A methionine on a short strand marks this site on the target, a TRASH domain-containing protein. The site also takes in a group of cysteines, a helix and a tryptophan-rich tail, and the binder is a nanobody. The structures and binding outcomes here are all computational predictions, and none has been measured experimentally.

Target sequence: MQIDPVCGMRVDERTAQYKTEYKGKTYYFCAPGCKKAFESEPEKYLKGGPVGMGGEGRKPWWKFW

Starting nanobody: QVQLQESGGGLVQPGSSLRLSCAASGFPFEIAVMHWVRQAPGKGPEWVSSINDNGNIINYATSVKGRFSISRDNPSKTLYLQMNSLRPEDSAVYYCAAMALVEEDDRPVMKPYRGQGTQVTVSS

The predicted pose of the binder on its target:
């Protein structure tokens, strides 16, 4: 199981349809919009991206509303 | 303009069921990841559930798994939350939320949106 760096959803990498490679690592996405957003601004999501689907230690994006 | 409008909340007794709806407009709903987030009085927002664009990936918070069911209907741009076996601790304002692509300074940016919320109160 992998975490979508944009939305924080858990994705099974064995069946994921959306993925991209960035700096030698493969990232997996639950939806094409998440893939597109990550590819546009990858460092944004790696440093401060949303987390909230299981307490991974990063602040979820809804905490800012 | 992005709009999200929740409905279906109410005052019910413990053990009851409710079905929440969220009508969406102003963004491509059919490609968006949708979320339910709730906020009880005096507490911070708590994530409830998420569903991807075609509904084949669904996540639940442990506190609601087995009792709540998220779904969507892309032709009608509507998100749902079926809530069963409601408990007093489920009482909150429930929000429909999305990260939507919007243009900012002539480039696409992902921004968070939520509706006004619908109140769910579970009390004997």
């Amino acid at each position: 199981m992998q975490i979508d760096p944009v939305c924080g959803m858990r994705v099974d990498e064995r069946t994921a349809q959306y993925k991209t490679e960035y700096k030698g690592k493969t990232y997996y996405f639950c939806a094409p919009g998440c893939k597109k957003a990550f590819e546009s601004e990858p460092e944004k999501y790696l440093k401060g991206g949303p987390v909230g689907m299981g307490g991974e230690g990063r602040k979820p994006w809804w905490k800012f509303w | 303009q992005v709009q999200l409008q929740e409905s279906g909340g109410g005052l019910v007794q413990p053990g009851s069921s409710l079905r929440l709806s969220c009508a969406a407009s102003g963004f491509p709903f059919e490609i968006a990841v949708m979320h339910w987030v709730r906020q009880a009085p005096g507490k911070g927002p708590e994530w409830v559930s998420s569903i991807n664009d075609n509904g084949n990936i669904i996540n639940y918070a442990t506190s609601v798994k087995g009792r709540f069911s998220i779904s969507r209907d892309n032709p009608s741009k509507t998100l749902y939350l079926q809530m069963n076996s409601l408990r007093p601790e489920d009482s909150a304002v429930y929000y429909c939320a999305a990260m939507a692509l919007v243009e900012e300074d002539d480039r696409p940016v992902m921004k968070p949106y939520r509706g006004q919320g619908t109140q769910v109160t579970v009390s004997s």

Numbering runs sequentially along each chain, without an antibody scheme. At the start, the binder's CDR1 and CDR2 cover target C7, M9, C30 and A31, CDR3 reaches target A37 and W61, and the framework meets the tail. This design is the current lead until a variant displaces it.

Step 1 pairs I57W in CDR2 with L101Y in CDR3. I57 rests on target M9 and C30, while L101 grazes target K36. The pair is predicted, relative to the current lead, to be detrimental to binding. The variant cannot be placed reliably on the target. Tryptophan may be too bulky beside the strand, though either swap could be responsible.

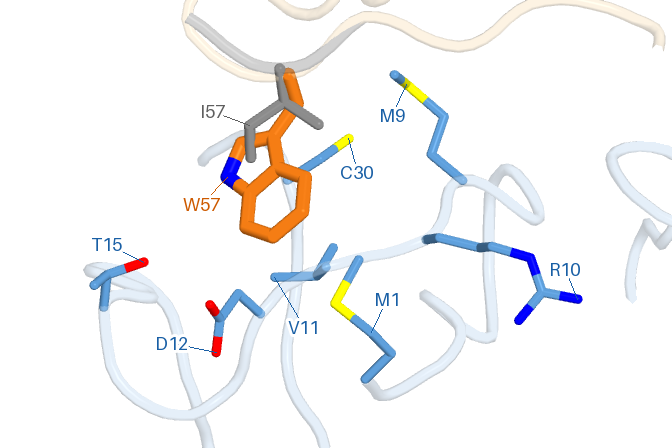
I57W overlaid on the earlier pose near target M9, V11 and C30, with the old side chain gray, the new one orange and target residues blue. Each close-up shows one of several predicted models, with close polar atoms joined by dashes; only those that persist from model to model count as bonds in the text.

Step 2 makes D53Y, replacing a CDR2 aspartate that lies against target A31. It seems from the model that D53Y, placed in the current lead, is unfavorable to binding. No dependable pose emerges. A large aromatic ring may fit poorly where a short, charged side chain sat.

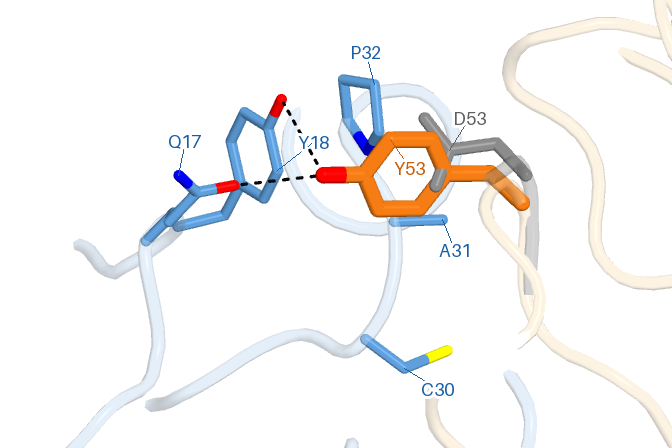
D53Y beside target Y18, C30, A31 and P32.

Step 3 makes Y113F, removing the hydroxyl from a CDR3 residue with no consistent target contact. For this variant, the interface is predicted to bind about the same, and the lead is unchanged. F113 only brushes target W61, so the hydroxyl probably has little to do at the interface.

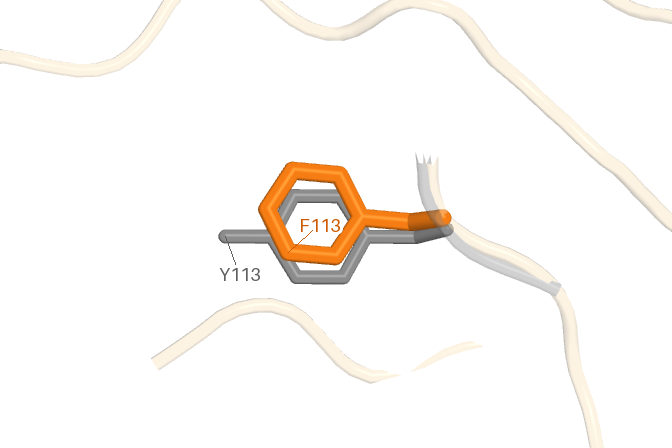
Y113F, with no target residue near enough to draw.

Step 4 makes D53G, deleting the side chain that meets target A31. For the binder carrying it, the modeled association is disfavored relative to the current lead, and its placement is uncertain. With both a larger and a smaller residue faring worse, the aspartate's particular shape or polarity may support this CDR2 turn.

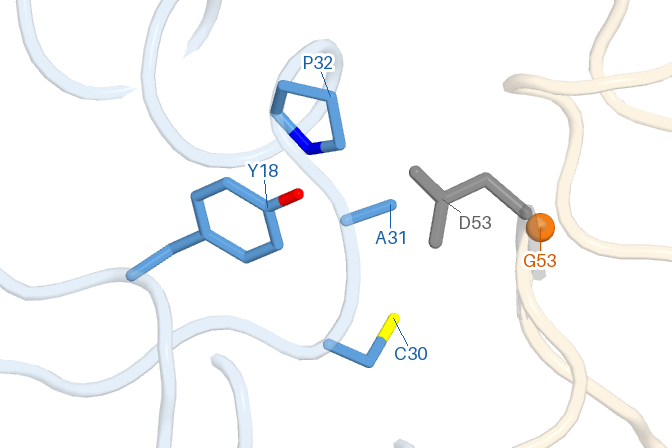
D53G near target Y18, C30, A31 and P32.

Step 5 combines I31D in CDR1 with R107G in CDR3. I31 skims target A31 and G33, and R107 just reaches target E41. Relative to the current lead, the pair is expected to bind about the same, and it is not kept. Neither new residue holds a steady contact, and binder K65 now lies near the like charge of target R10. The lost touches appear too light to matter much.

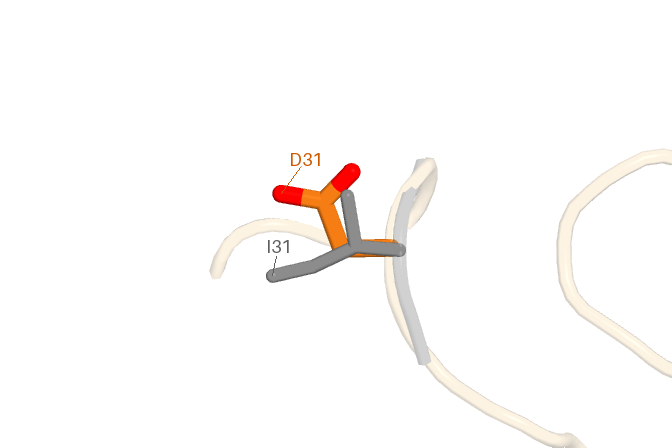
I31D, with no target residue within drawing distance.

Step 6 makes N52I and R107H. N52, in CDR2, sits against target C30 and hydrogen-bonds to its backbone, while R107 has its faint contact with target E41. This form of the binder is predicted to grip the target less tightly. No trustworthy pose is available. Isoleucine cannot form a side-chain hydrogen bond, a plausible cause that this double swap does not isolate.

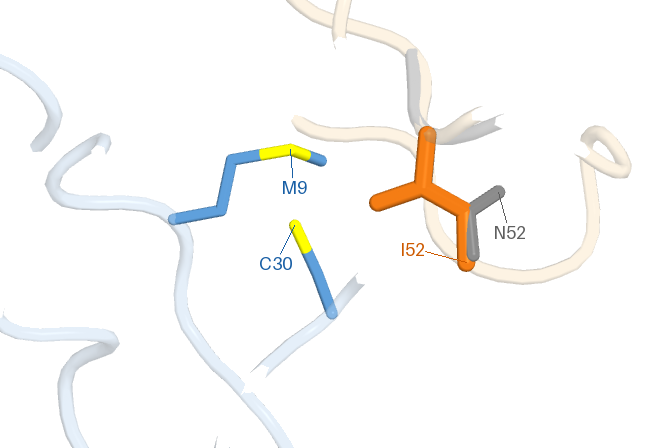
N52I overlaid on the earlier pose, next to target M9 and C30.

Step 7 joins V33E with I57N. V33, in CDR1, lies on target C7 and M9, and I57 on target M9 and C30. These swaps are expected, relative to the current lead, to be detrimental to binding. The model does not settle on a complex. Both put polar groups against a largely nonpolar, sulfur-rich surface, where shedding their water may cost more than it returns.

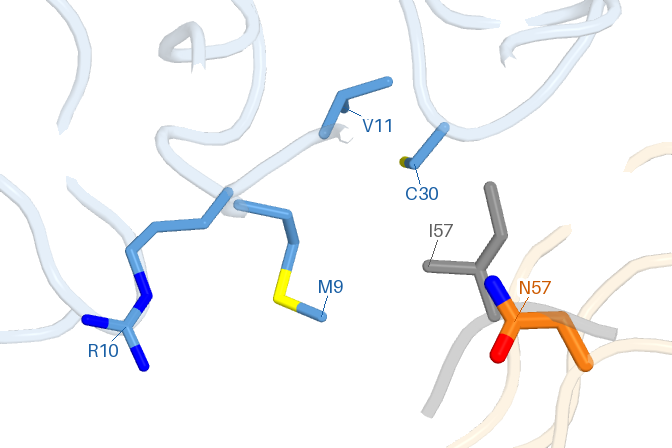
I57N with target M9, R10, V11 and C30.

Step 8 changes CDR2 with S50Q, I51N, I57V and I58M. S50 and I57 contact target M9, I57 also meets target C30, and I51 and I58 only graze the same methionine. It seems that this set is unfavorable to predicted binding. The pose is unresolved, so a disturbed fit around target M9 is only a guess, and no single swap can be blamed.

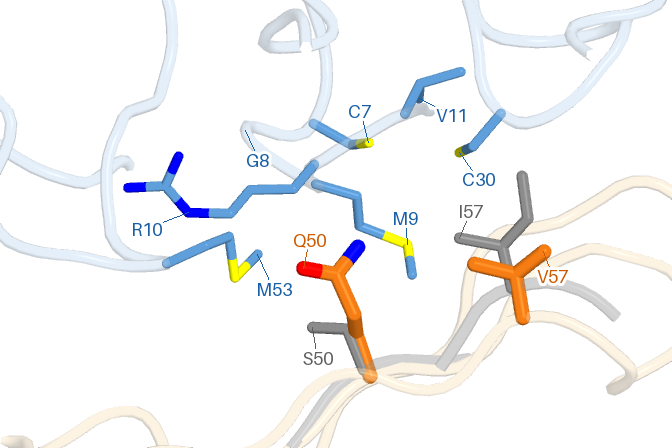
I57V and S50Q overlaid on the earlier pose, among target C7, M9, V11, C30 and M53.

Step 9 makes V33I, adding one carbon to the side chain that touches target C7 and M9. For the V33I variant, the interface is predicted to bind far better, and it becomes the current lead. I33 keeps both contacts and extends to target C30 and C34, while binder M110 gains target G33 and C34. Isoleucine probably fills space among the cysteines while preserving valine's nonpolar character and its branch near the backbone.

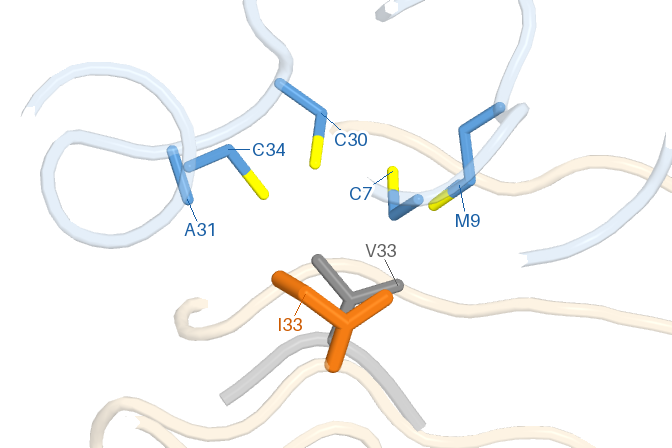
V33I among target C7, M9, C30 and C34.

Step 10 makes I33L, I51Y, N56M and N59Y. I33 contacts the target's cysteines and M9, I51 brushes target M9, and N56 brushes target Q17. N59 lies along target M9 and R10, hydrogen-bonding to the latter's backbone. For this binder, the computed association is strongly disfavored relative to the current lead, with no reliable pose. Leucine's different branching or the loss of the N59 amide could contribute, as could the added bulk.

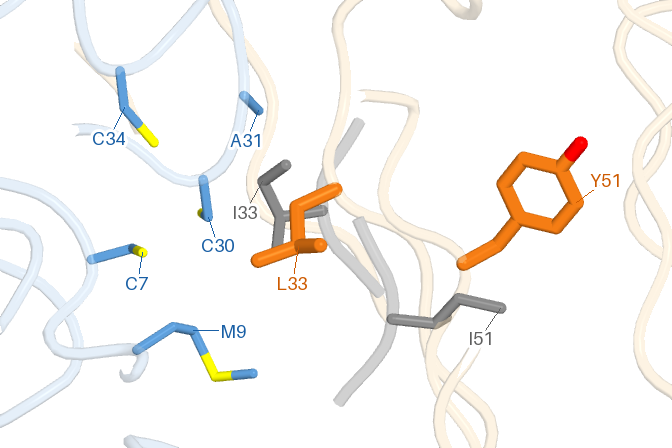
I33L and I51Y with target C7, M9, C30 and C34.

Step 11 makes H35D, N59R, A97G and P108V. H35 in CDR1 touches target W61, and N59 holds target M9 and R10. In CDR3, A97 meets target W61 and W65, and P108 rests on target K36 and S40. Relative to the current lead, the set is predicted to bind worse. D35, G97 and V108 make only glancing contacts. R59 keeps the backbone hydrogen bond but brings a positive charge close to target R10. Binder I33 also loses target M9, and binder M99 loses target W61. Thinner packing and charge repulsion may both play a part.

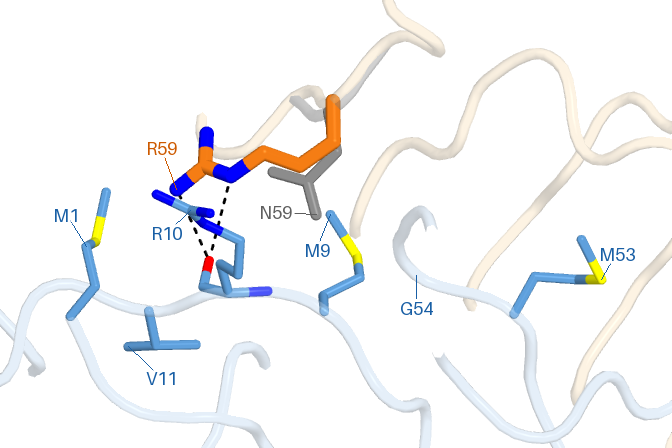
N59R beside target M9, R10 and V11.

Step 12 pairs D106G with R107K in CDR3. D106 has no lasting target contact, and R107 lightly touches target S40 and E41. This form of the binder is expected to grip the target more tightly, and both swaps join I33 in the current lead. G106 stays clear of the target, while K107 settles against target E41. Lysine may sit more comfortably by that acidic residue, or glycine may let the loop adjust; their contributions cannot be separated.

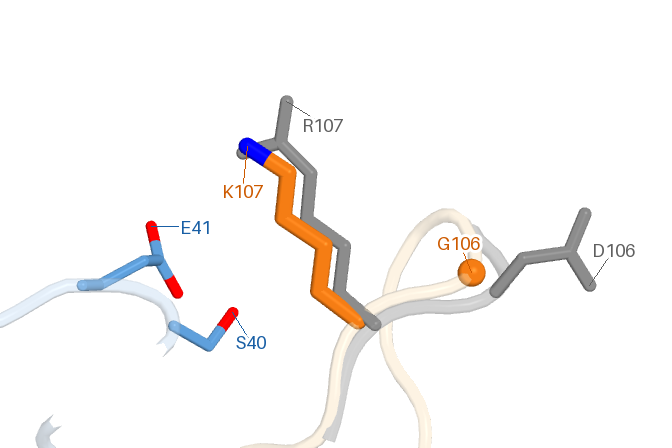
R107K and D106G near target S40 and E41.

Step 13 makes H35P, replacing the histidine that leans on target W61. H35P is predicted, relative to the current lead, to be detrimental to binding. P35 touches target M53 and W61, and binder W47 gains target M53 and G54, with a hydrogen bond to the methionine's backbone. However, binder A97 loses target W65, M99 loses target V6, and M110 loses a backbone hydrogen bond to target Y45. Proline, rigid and lacking a backbone NH, may shift the scaffold enough to loosen CDR3.

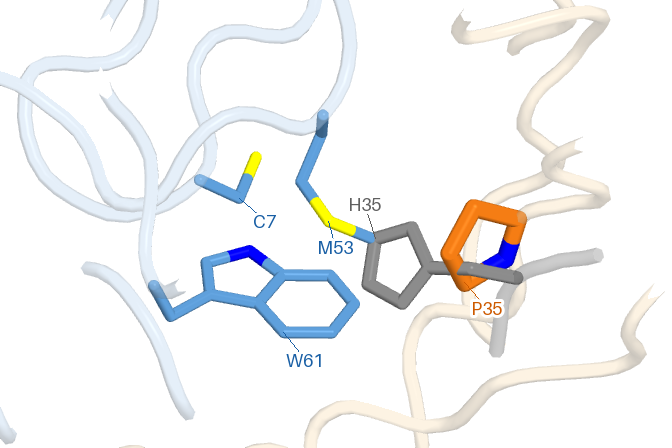
H35P with target C7, M53 and W61.

Step 14 makes P28T, E30D, N56S and M99L. Of the old residues, only M99 in CDR3 has steady contacts, with target V6 and C7. It seems from the model that this set is favorable to binding, and all four swaps enter the current lead. L99 keeps those contacts and adds target V51 and G52, while T28, D30 and S56 remain off the interface. Binder H35 and V37 now meet target M53, with H35 hydrogen-bonding to its backbone. In exchange, H35 leaves target W61, and binder V37 and W47 leave target W62. Leucine may help seat the target's glycine-rich loop, although it is not tested alone.

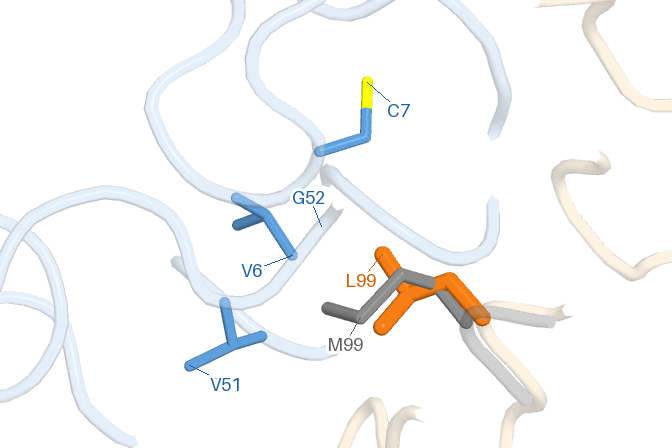
M99L among target V6, C7, V51 and G52.

Step 15 makes I33V, restoring the original residue where I33 now touches target C7, C30 and C34. For this variant, the interface is predicted to bind worse, so isoleucine stays. V33 retains target C7 and C30 but falls short of C34. New contacts from binder L101 to target G33 and binder M110 to target C34 apparently do not compensate. This agrees with step 9 in suggesting that isoleucine's extra reach matters.

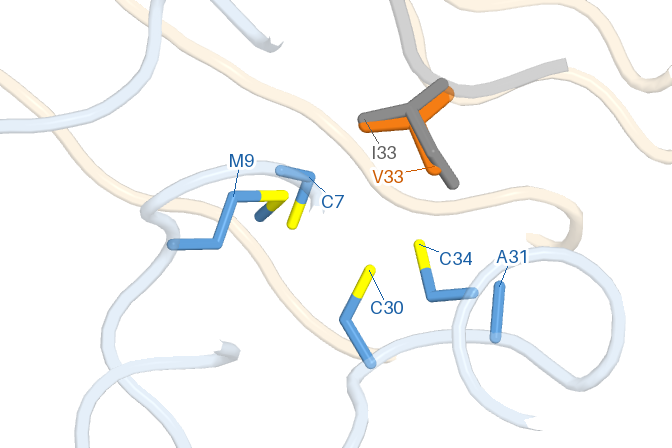
I33V among target C7, M9, C30 and C34.

Step 16 combines I33W, S50Y, D53N and P108Q. I33 sits among the target's cysteines, S50 against target M9, D53 against target A31, and P108 against target K36 and S40. For the binder carrying these swaps, the predicted association is heavily disfavored relative to the current lead. No credible pose is found. Crowding by the two aromatic side chains is a reasonable suspicion, but the other swaps may share the cost.

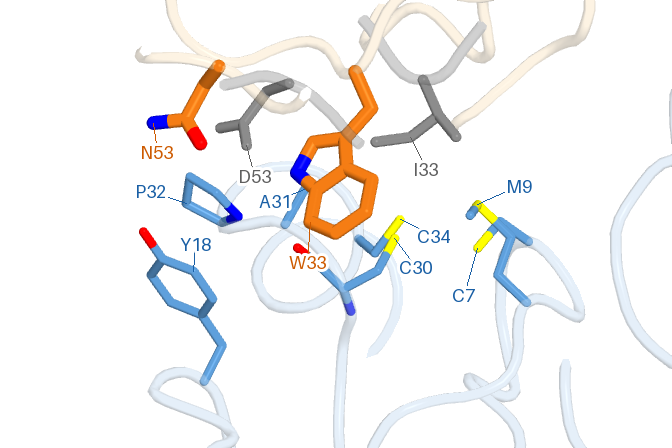
I33W and D53N with target C7, M9, C30, A31 and C34.

Step 17 makes D53S, I58Q, P108M and V109I. D53 contacts target A31, and P108 contacts target K36 and S40. I58 skims target M9, and V109 skims target A37, E41, K44 and Y45. Relative to the current lead, this set is predicted to bind far worse. S53 only grazes target A31 and P32, Q58 has no steady contact, and I109 touches as lightly as valine did. M108 keeps target K36 and adds a backbone hydrogen bond to target S40. Elsewhere, binder N52 gains target M9, but H35 loses its hydrogen bond to target M53, A97 loses that same methionine, and L99 loses target V6. These losses suggest a shifted interface, though the contacts do not fully explain so large a drop.

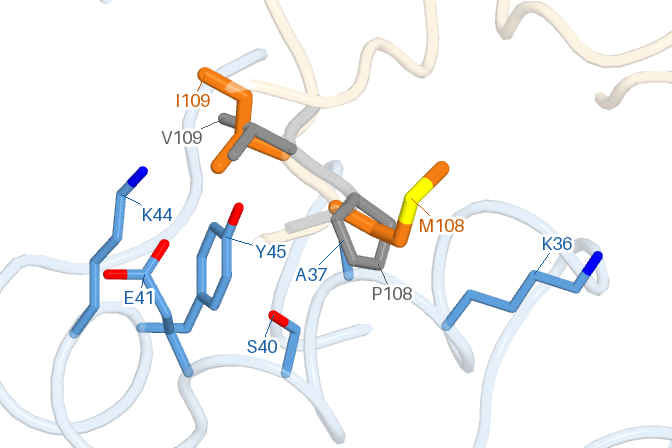
P108M and V109I along target K36, A37, S40, E41, K44 and Y45.

The best design overall is the lead from step 14, which carries P28T, E30D, V33I, N56S, M99L, D106G and R107K. It is predicted to bind far better than the starting nanobody, and its interface is modeled with confidence.

Final nanobody: QVQLQESGGGLVQPGSSLRLSCAASGFTFDIAIMHWVRQAPGKGPEWVSSINDNGSIINYATSVKGRFSISRDNPSKTLYLQMNSLRPEDSAVYYCAALALVEEDGKPVMKPYRGQGTQVTVSS

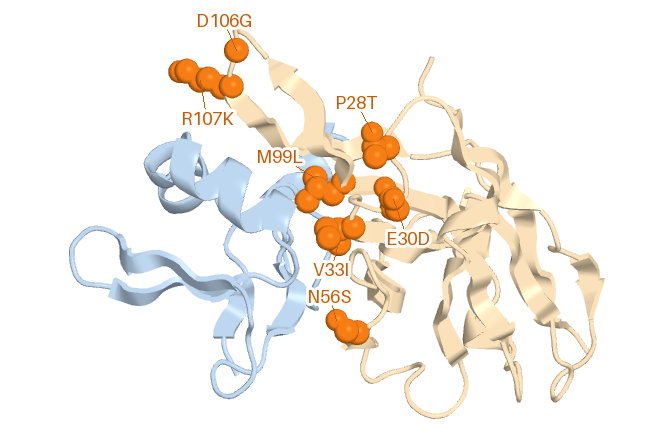
The whole final complex, with the target pale blue, the binder pale orange and the side chains that differ from the start as orange spheres.

For this target, the predictions most clearly favor isoleucine at binder position 33, against target C7, C30 and C34. Valine appears too short, while glutamate, leucine and tryptophan occur only in combinations predicted to bind worse. In CDR2, the favored arrangement has a small S50 and an aliphatic I57 on target M9, with the amides of N52 and N59 bonding to the backbone of target C30 and R10. Aspartate is preferred at binder position 53, beside target A31, since every variant replacing it ranks lower.

Along the target's helix, the favored design places P108 on target K36 and S40, M110 on target G33 and A37, and a positive K107 by target E41. Its nonpolar L99 spans target V6, C7, V51 and G52, although support for both K107 and L99 comes from grouped swaps. Binder H35 hydrogen-bonds to the backbone of target M53. The framework's V37, P45, W47, Y95 and R114, never varied here, cover the target's glycine-rich loop and tryptophan-rich tail.

The predictions argue against proline at binder position 35 and against tyrosine or glycine at 53. More tentatively, they disfavor bulky aromatics or new polar groups over the target's cysteines and M9, a positive charge beside target R10, and the loss of binder P108.